Scientist: The target is DsbG, a thiol:disulfide interchange protein from Acidithiobacillus, possibly just one domain: MDPNCIWCHRFYEKAMPLVRSGKLHLRVALVGYLKPTSAAKAAAILAAENPAQALAFDESHFNVITEEGGIRPDYQAPLAIRRAVSDNTQLLAETGEEATPTLLYYTKAKRWHLQHGLGLLGLHNILATIA

The starting binder is a nanobody: EVQLVESGGGVVQPGGSLRLSCAASGFTLSDYIMYWYRQAAGIERELIAYIFDGSSIRYVDSVKGRFTISRDNSENTMYLQMNSLRAEDTGLYYCARTSGPLYVVDLFNGDNFHWGQGTLVTVSS

Predicted complex (target, then binder):
Amino acid sequence: MDPNCIWCHRFYEKAMPLVRSGKLHLRVALVGYLKPTSAAKAAAILAAENPAQALAFDESHFNVITEEGGIRPDYQAPLAIRRAVSDNTQLLAETGEEATPTLLYYTKAKRWHLQHGLGLLGLHNILATIA
Amino acid sequence: EVQLVESGGGVVQPGGSLRLSCAASGFTLSDYIMYWYRQAAGIERELIAYIFDGSSIRYVDSVKGRFTISRDNSENTMYLQMNSLRAEDTGLYYCARTSGPLYVVDLFNGDNFHWGQGTLVTVSS
């Protein structure tokens, strides 16, 4: 996910009720490419005492008009974290398309599936195929 | 199981020194960003310093030049050497580990920093 991505925000809004109810296990790799503040916002989230709460803050304060996450960027985050955001961003580029959100999930057919964006039916279709 | 156990706190006079230890178990300390925090009574915890590897060390301004963070990977232990202690350094000192791998946020397990129990430092004349 990119902190400034409106499609990541829409996905987060739809997915979190399922996460809270225990129906979905979700791990988020943060990338920073969409806007100049994206990498520093991703670093702020990963560096937080509670990264899940920091991501929730970014998404609950997301500006849908400007398409900007609400967390304050952290340009002074540990170098290892800033490099981790860069590595995640490079890994996304290596999948052949810089799309956010990009999803990786294990299917009932016992294989991993990589999906750029949500597709036509979005989260519902993905949930029907998750193992 | 991830555990962090602080030790080495005590009562010292202003200008004195203490060495705090953070013994880690259930994980390899050098694989994570490790933090020292302190908390005075009735105040939120404050970051003091962190270490990831030999080149990724940082201090807040209030402790620079007085405190030194280090680690011993063979003992899986982090240290905080505190010199030139002041009354305002009094508080409960915690070590912490980052919630998980540096690359991901786990939204289901709600991984937080892993905290020790704290060790009390009292600087009093």

Numbering runs sequentially along each chain, with no antibody scheme. How does it sit?

Colleague: Every structure and binding effect here is computed, not measured. CDR3 does most of the touching. Binder V105 and L107 pair their backbones with target V28 and L26, while L107's side chain nestles among target Y12, M16, L26, V28, A52 and L55. CDR1 and CDR2 lie near target P78.

Scientist: The best design so far is our reference. What about Y103G? The tyrosine lies against target A84, D87 and N88, hydrogen-bonding to D87 and, through its backbone, N88.

Colleague: That replacement is disfavored by the calculation, and no reliable pose emerges. Losing the ring probably costs packing and loosens the loop.

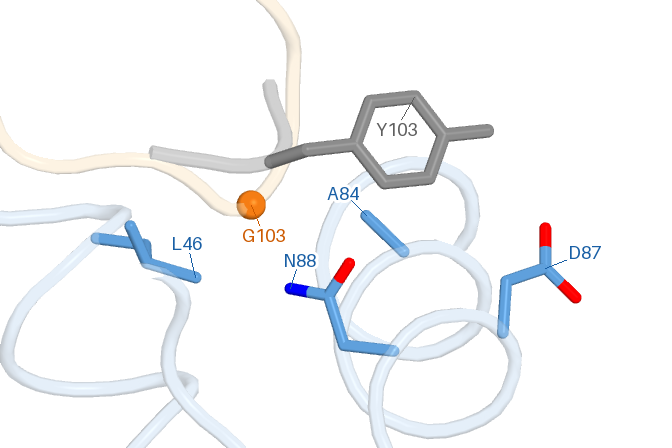
Y103G beside target A84, D87 and N88, with the old side chain gray, the new orange and target residues blue. Each close-up shows one of several predicted models, with close polar atoms joined by dashes; the text counts only contacts that most of the models share.

Scientist: And Y103G/F108G/N112P? Besides the tyrosine's contacts, binder F108 touches target G22 and H25, and binder N112 hydrogen-bonds to target N50.

Colleague: It is also disfavored, with no dependable placement. Stripping aromatic rings and adding proline may reshape CDR3.

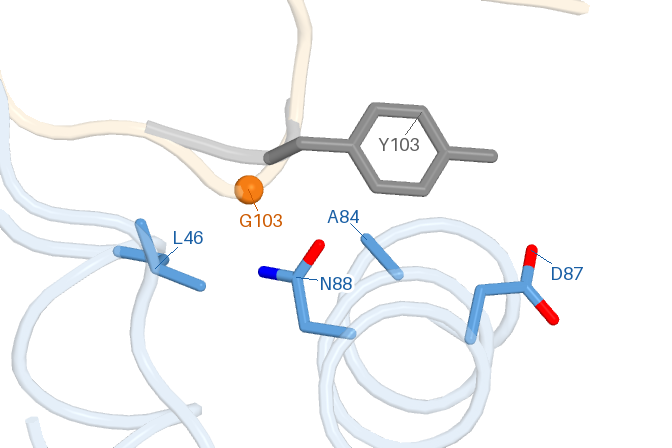
Y103G near target L46, A84, D87 and N88.

Scientist: What about Y50R in CDR2, where the tyrosine rests on target P78?

Colleague: The calculation favors it, making it the reference. The pose shifts: binder R50 and Y35 hydrogen-bond to the backbones of target A47 and E49 respectively, while binder I33 leaves target P78 and I81. Arginine, a long hydrogen-bond donor, plausibly suits the exposed carbonyls at this helix end.

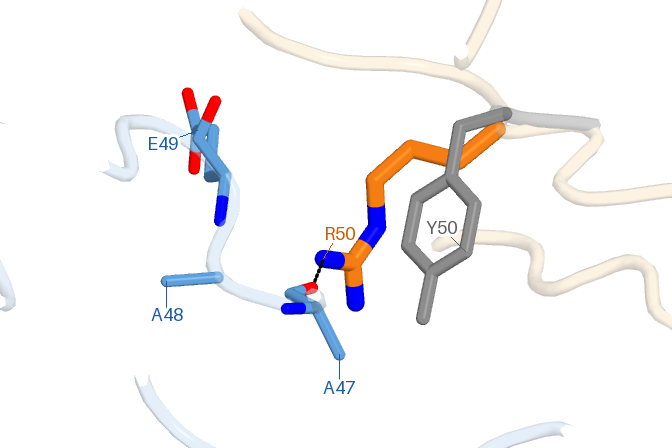
Y50R near target A47, A48 and E49, with the old binder overlaid on the new pose.

Scientist: How does V104E fare? The valine sits against target V28 and A29.

Colleague: It is strongly disfavored, leaving the pose uncertain. Perhaps this version of the loop cannot place a charge comfortably beside those nonpolar residues.

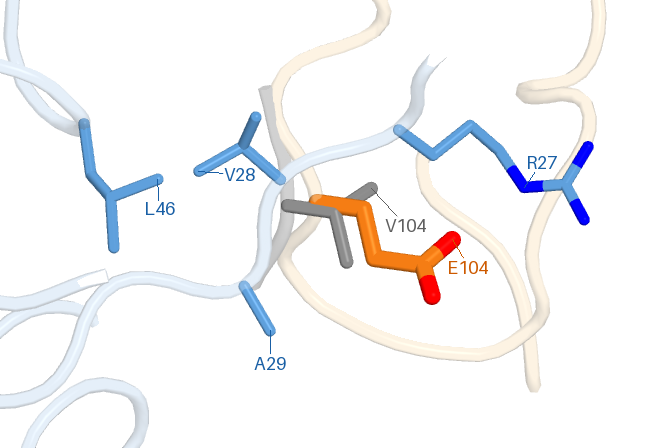
V104E beside target R27, V28 and A29.

Scientist: And Y103G on this reference, where binder Y103 makes just a backbone hydrogen bond to target N88?

Colleague: The calculation strongly disfavors it and settles on no clear pose. Glycine could make that bond too, so the contact doesn't explain the result.

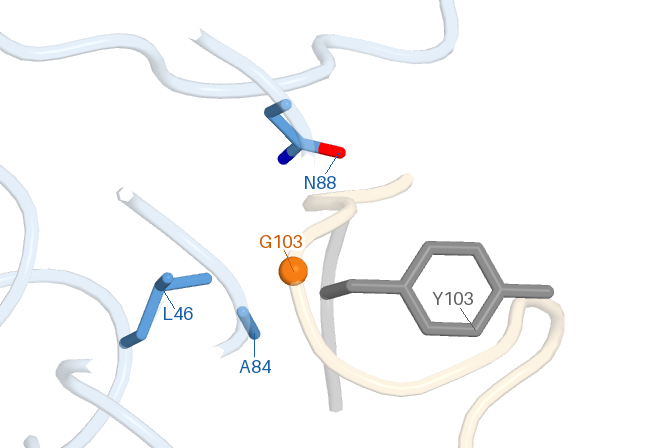
Y103G with target L46, A84 and N88.

Scientist: What of Y103F/D106E? Binder Y103 bonds to target N88, while binder D106 hydrogen-bonds to target H25 and forms a salt bridge with target R27.

Colleague: This pair is heavily disfavored, without a trustworthy pose. Both replacements are conservative, so the missing hydroxyl or the longer acid may upset a precise fit.

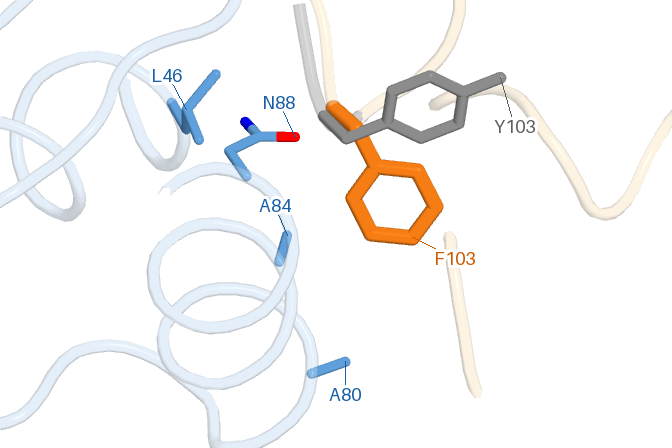
Y103F near target A80, A84 and N88.

Scientist: And Y35K/Y103V? These tyrosines hydrogen-bond to target E49's backbone and target N88, respectively.

Colleague: It is disfavored by a wide margin, and its placement is unresolved. Lysine might lose the bond to E49, or branched valine might strain the loop.

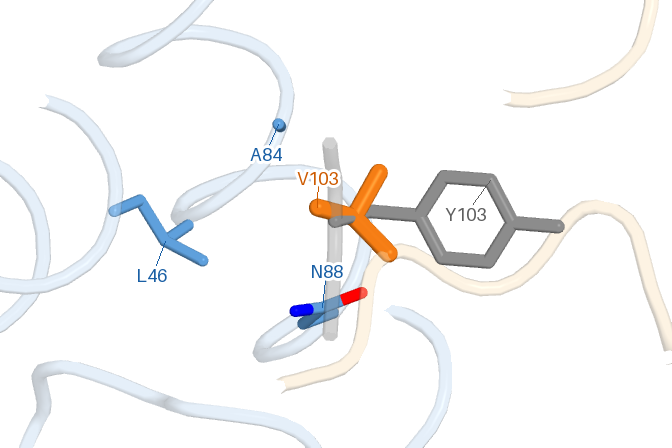
Y103V beside target L46, A84 and N88.

Scientist: What happens with T98S/N109I? Binder T98 has no lasting contact, while binder N109 hydrogen-bonds to the backbone at target V19 and R20.

Colleague: The calculation strongly disfavors it, offering no reliable pose. Isoleucine lacks the amide that bonds to R20, a possible cause, though T98S could contribute.

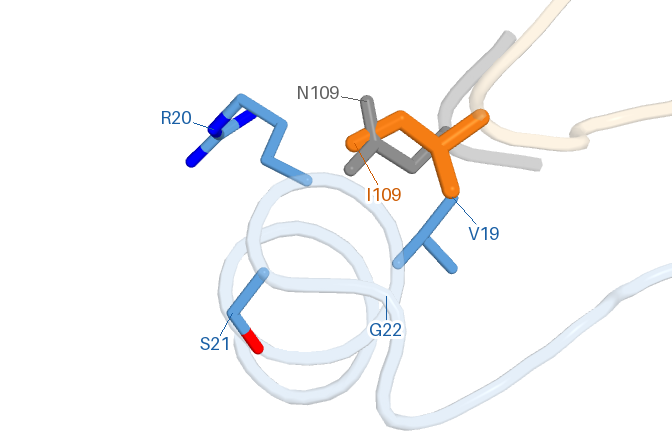
N109I beside target V19, R20, S21 and G22.

Scientist: And G100A/Y103G/V104E? Binder G100 grazes target R27, Y103 bonds to target N88, and V104 touches target V28 and A29.

Colleague: This combination is favored and becomes the reference. Binder E104 forms a salt bridge with target R27, G103 keeps the bond to target N88, and A100 still only grazes R27. Y103G and V104E are each disfavored alone, so context matters. Perhaps glycine's flexibility lets the glutamate reach its partner, though G100A's share is unknown.

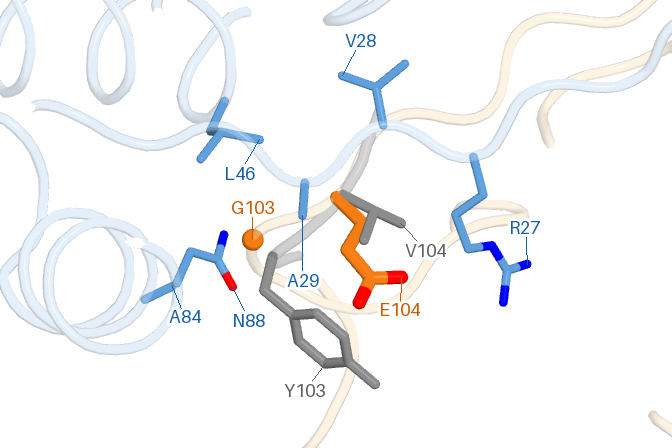
Y103G/V104E with target R27, V28, A29 and N88.

Scientist: What about R50Y/N109I/F113L? Binder R50 and N109 bond to the backbones of target A47 and R20, respectively, and binder F113 brushes target E49.

Colleague: That trial is strongly disfavored. None of the new residues holds a steady contact, and the lost hydrogen bonds are a likely cost.

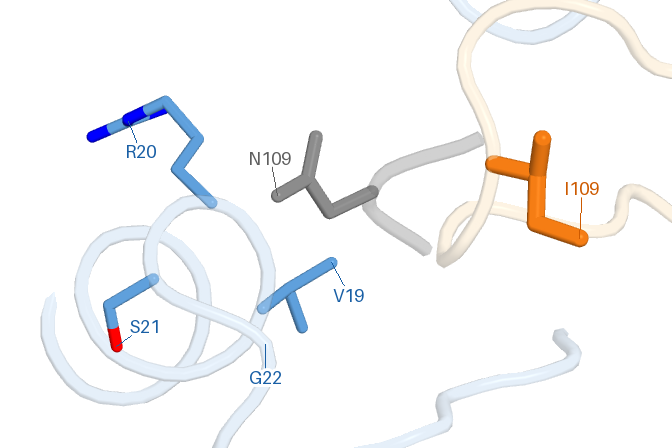
N109I near target V19, R20, S21 and G22.

Scientist: And V105I/F113L? Binder V105 pairs with target V28's backbone and touches target P51 and A52, while F113 brushes target E49.

Colleague: It is favored by the calculation and carried forward. Binder I105 keeps those contacts and adds packing against target V28, L46 and L55, while L113 has no steady partner. Binder R50 gains a bond to target A48's backbone, and binder G103 pairs with target L30. Isoleucine probably fills the hydrophobic pocket better, although neither replacement is tested alone.

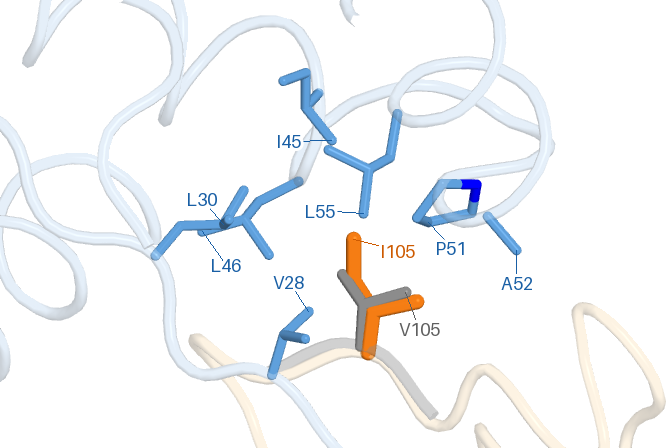
V105I among target V28, L46, P51, A52 and L55.

Scientist: How about P101Y/I105M/G110W? Binder I105 occupies that pocket, while P101 and G110 skim target R27 and A52, respectively.

Colleague: The calculation heavily disfavors it, and no convincing pose appears. The large rings may crowd the loop, or flexible methionine may fit less snugly.

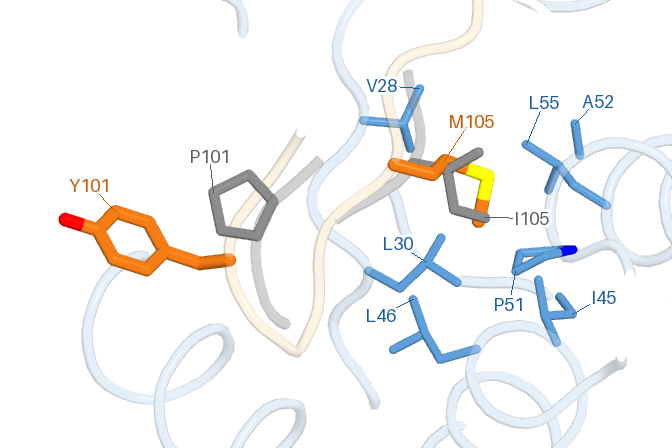
P101Y/I105M with target V28, L46, P51, A52 and L55.

Scientist: And R58S/D106T/D111N? Binder R58 rests on target P78, and D106 on target R27. Binder D111 lies along target N50 to A52, bonding to the backbone of target A52 and Q53.

Colleague: It is strongly disfavored. Binder S58 and N111 lose steady contact, and T106 touches target H25 instead. Aspartate's negative charge probably suits the backbone NH groups at that helix start better than neutral asparagine, but the effects aren't separable.

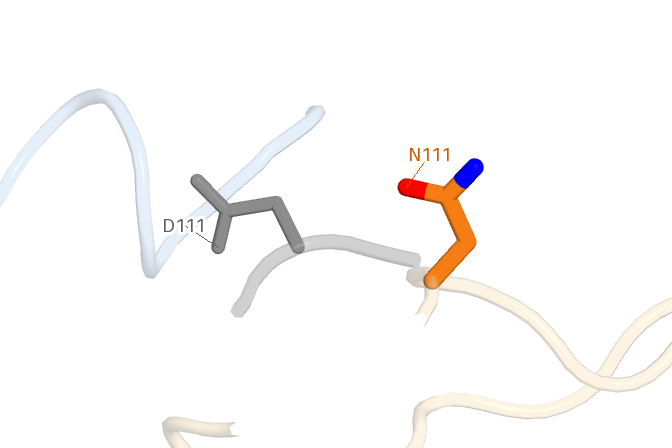
D111N with the old binder overlaid on the new pose and no target residue close enough to draw.

Scientist: What about I105V/N109P? Binder I105 fills the pocket by target L46 and L55, and N109 now has no stable contact.

Colleague: The calculation disfavors this by a large margin. Binder V105 keeps its backbone pairing but stops packing against target V28, L46 and L55, and P109 only skims target V19 and R20. An underfilled pocket, a stiffened loop or both could be responsible.

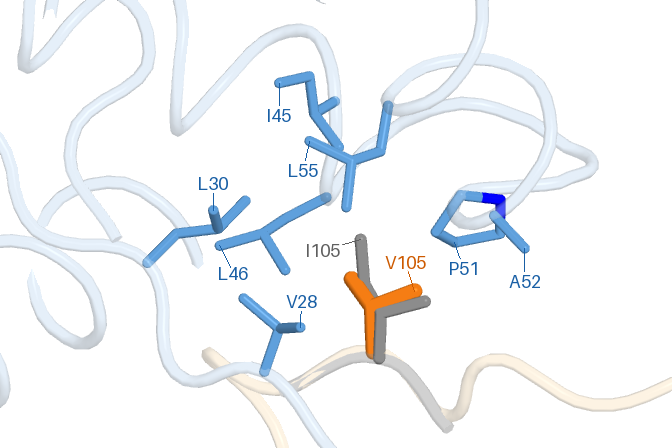
I105V among target V28, L46, P51, A52 and L55.

Scientist: And G110M, where the glycine just reaches target A52?

Colleague: That is disfavored. Binder M110 packs against A52, but binder L102 loses target A80 and A84, and I105 loses its packing on target V28. The added bulk seems to displace other parts of the loop.

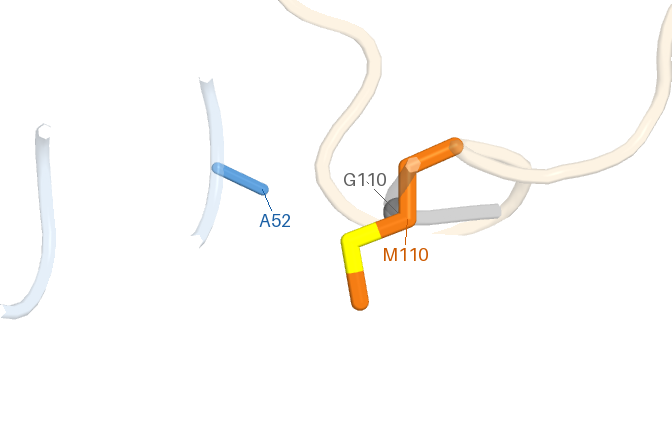
G110M beside target A52.

Scientist: What about R50Y/L102I/F108V? Binder R50 bonds to target A47 and A48, L102 touches target A80, I81 and A84, and F108 covers target V19, G22 and H25.

Colleague: It is strongly disfavored by the calculation. The pose shifts, none of the new residues keeps a steady contact, and binder L107 loses target Y12 and M16. Disturbing several anchors together probably unseats the nanobody.

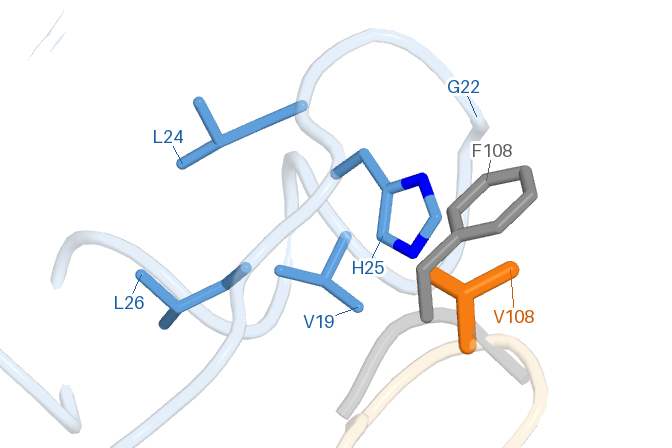
F108V near target V19, G22 and H25.

Scientist: Which design is best overall?

Colleague: The one carrying Y50R/G100A/Y103G/V104E/V105I/F113L. It is strongly favored over the start, with moderate confidence in its predicted interface: EVQLVESGGGVVQPGGSLRLSCAASGFTLSDYIMYWYRQAAGIERELIARIFDGSSIRYVDSVKGRFTISRDNSENTMYLQMNSLRAEDTGLYYCARTSAPLGEIDLFNGDNLHWGQGTLVTVSS

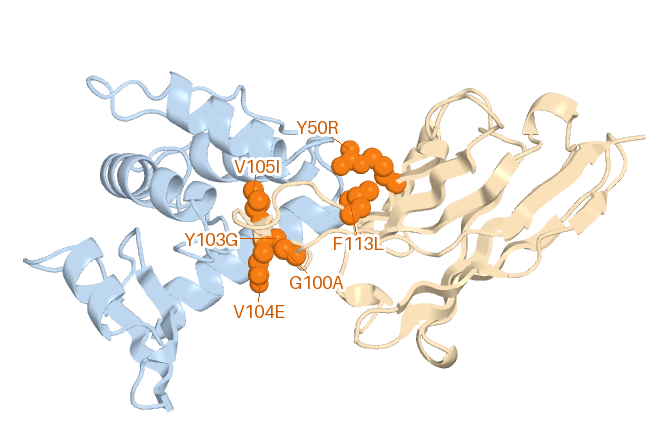
The whole final complex, with the target pale blue, the binder pale orange and side chains differing from the start as orange spheres.

Scientist: So what does this target want from a binder?

Colleague: The predictions favor a CDR3 whose backbone pairs with target L26, V28 and L30, with hydrophobic binder I105 and L107 filling the neighboring pockets and L102 and F108 packing on either side. Around that core, they favor arginine at binder position 50 for the backbone of target A47 and A48, and aspartate at 111 for the helix start at target A52 and Q53. Glutamate at 104 suits target R27, but is favored only alongside binder A100 and G103. They argue against bulk at binder position 110 and against combinations that shrink the hydrophobic anchors or remove the side chains bonding to the target's backbone.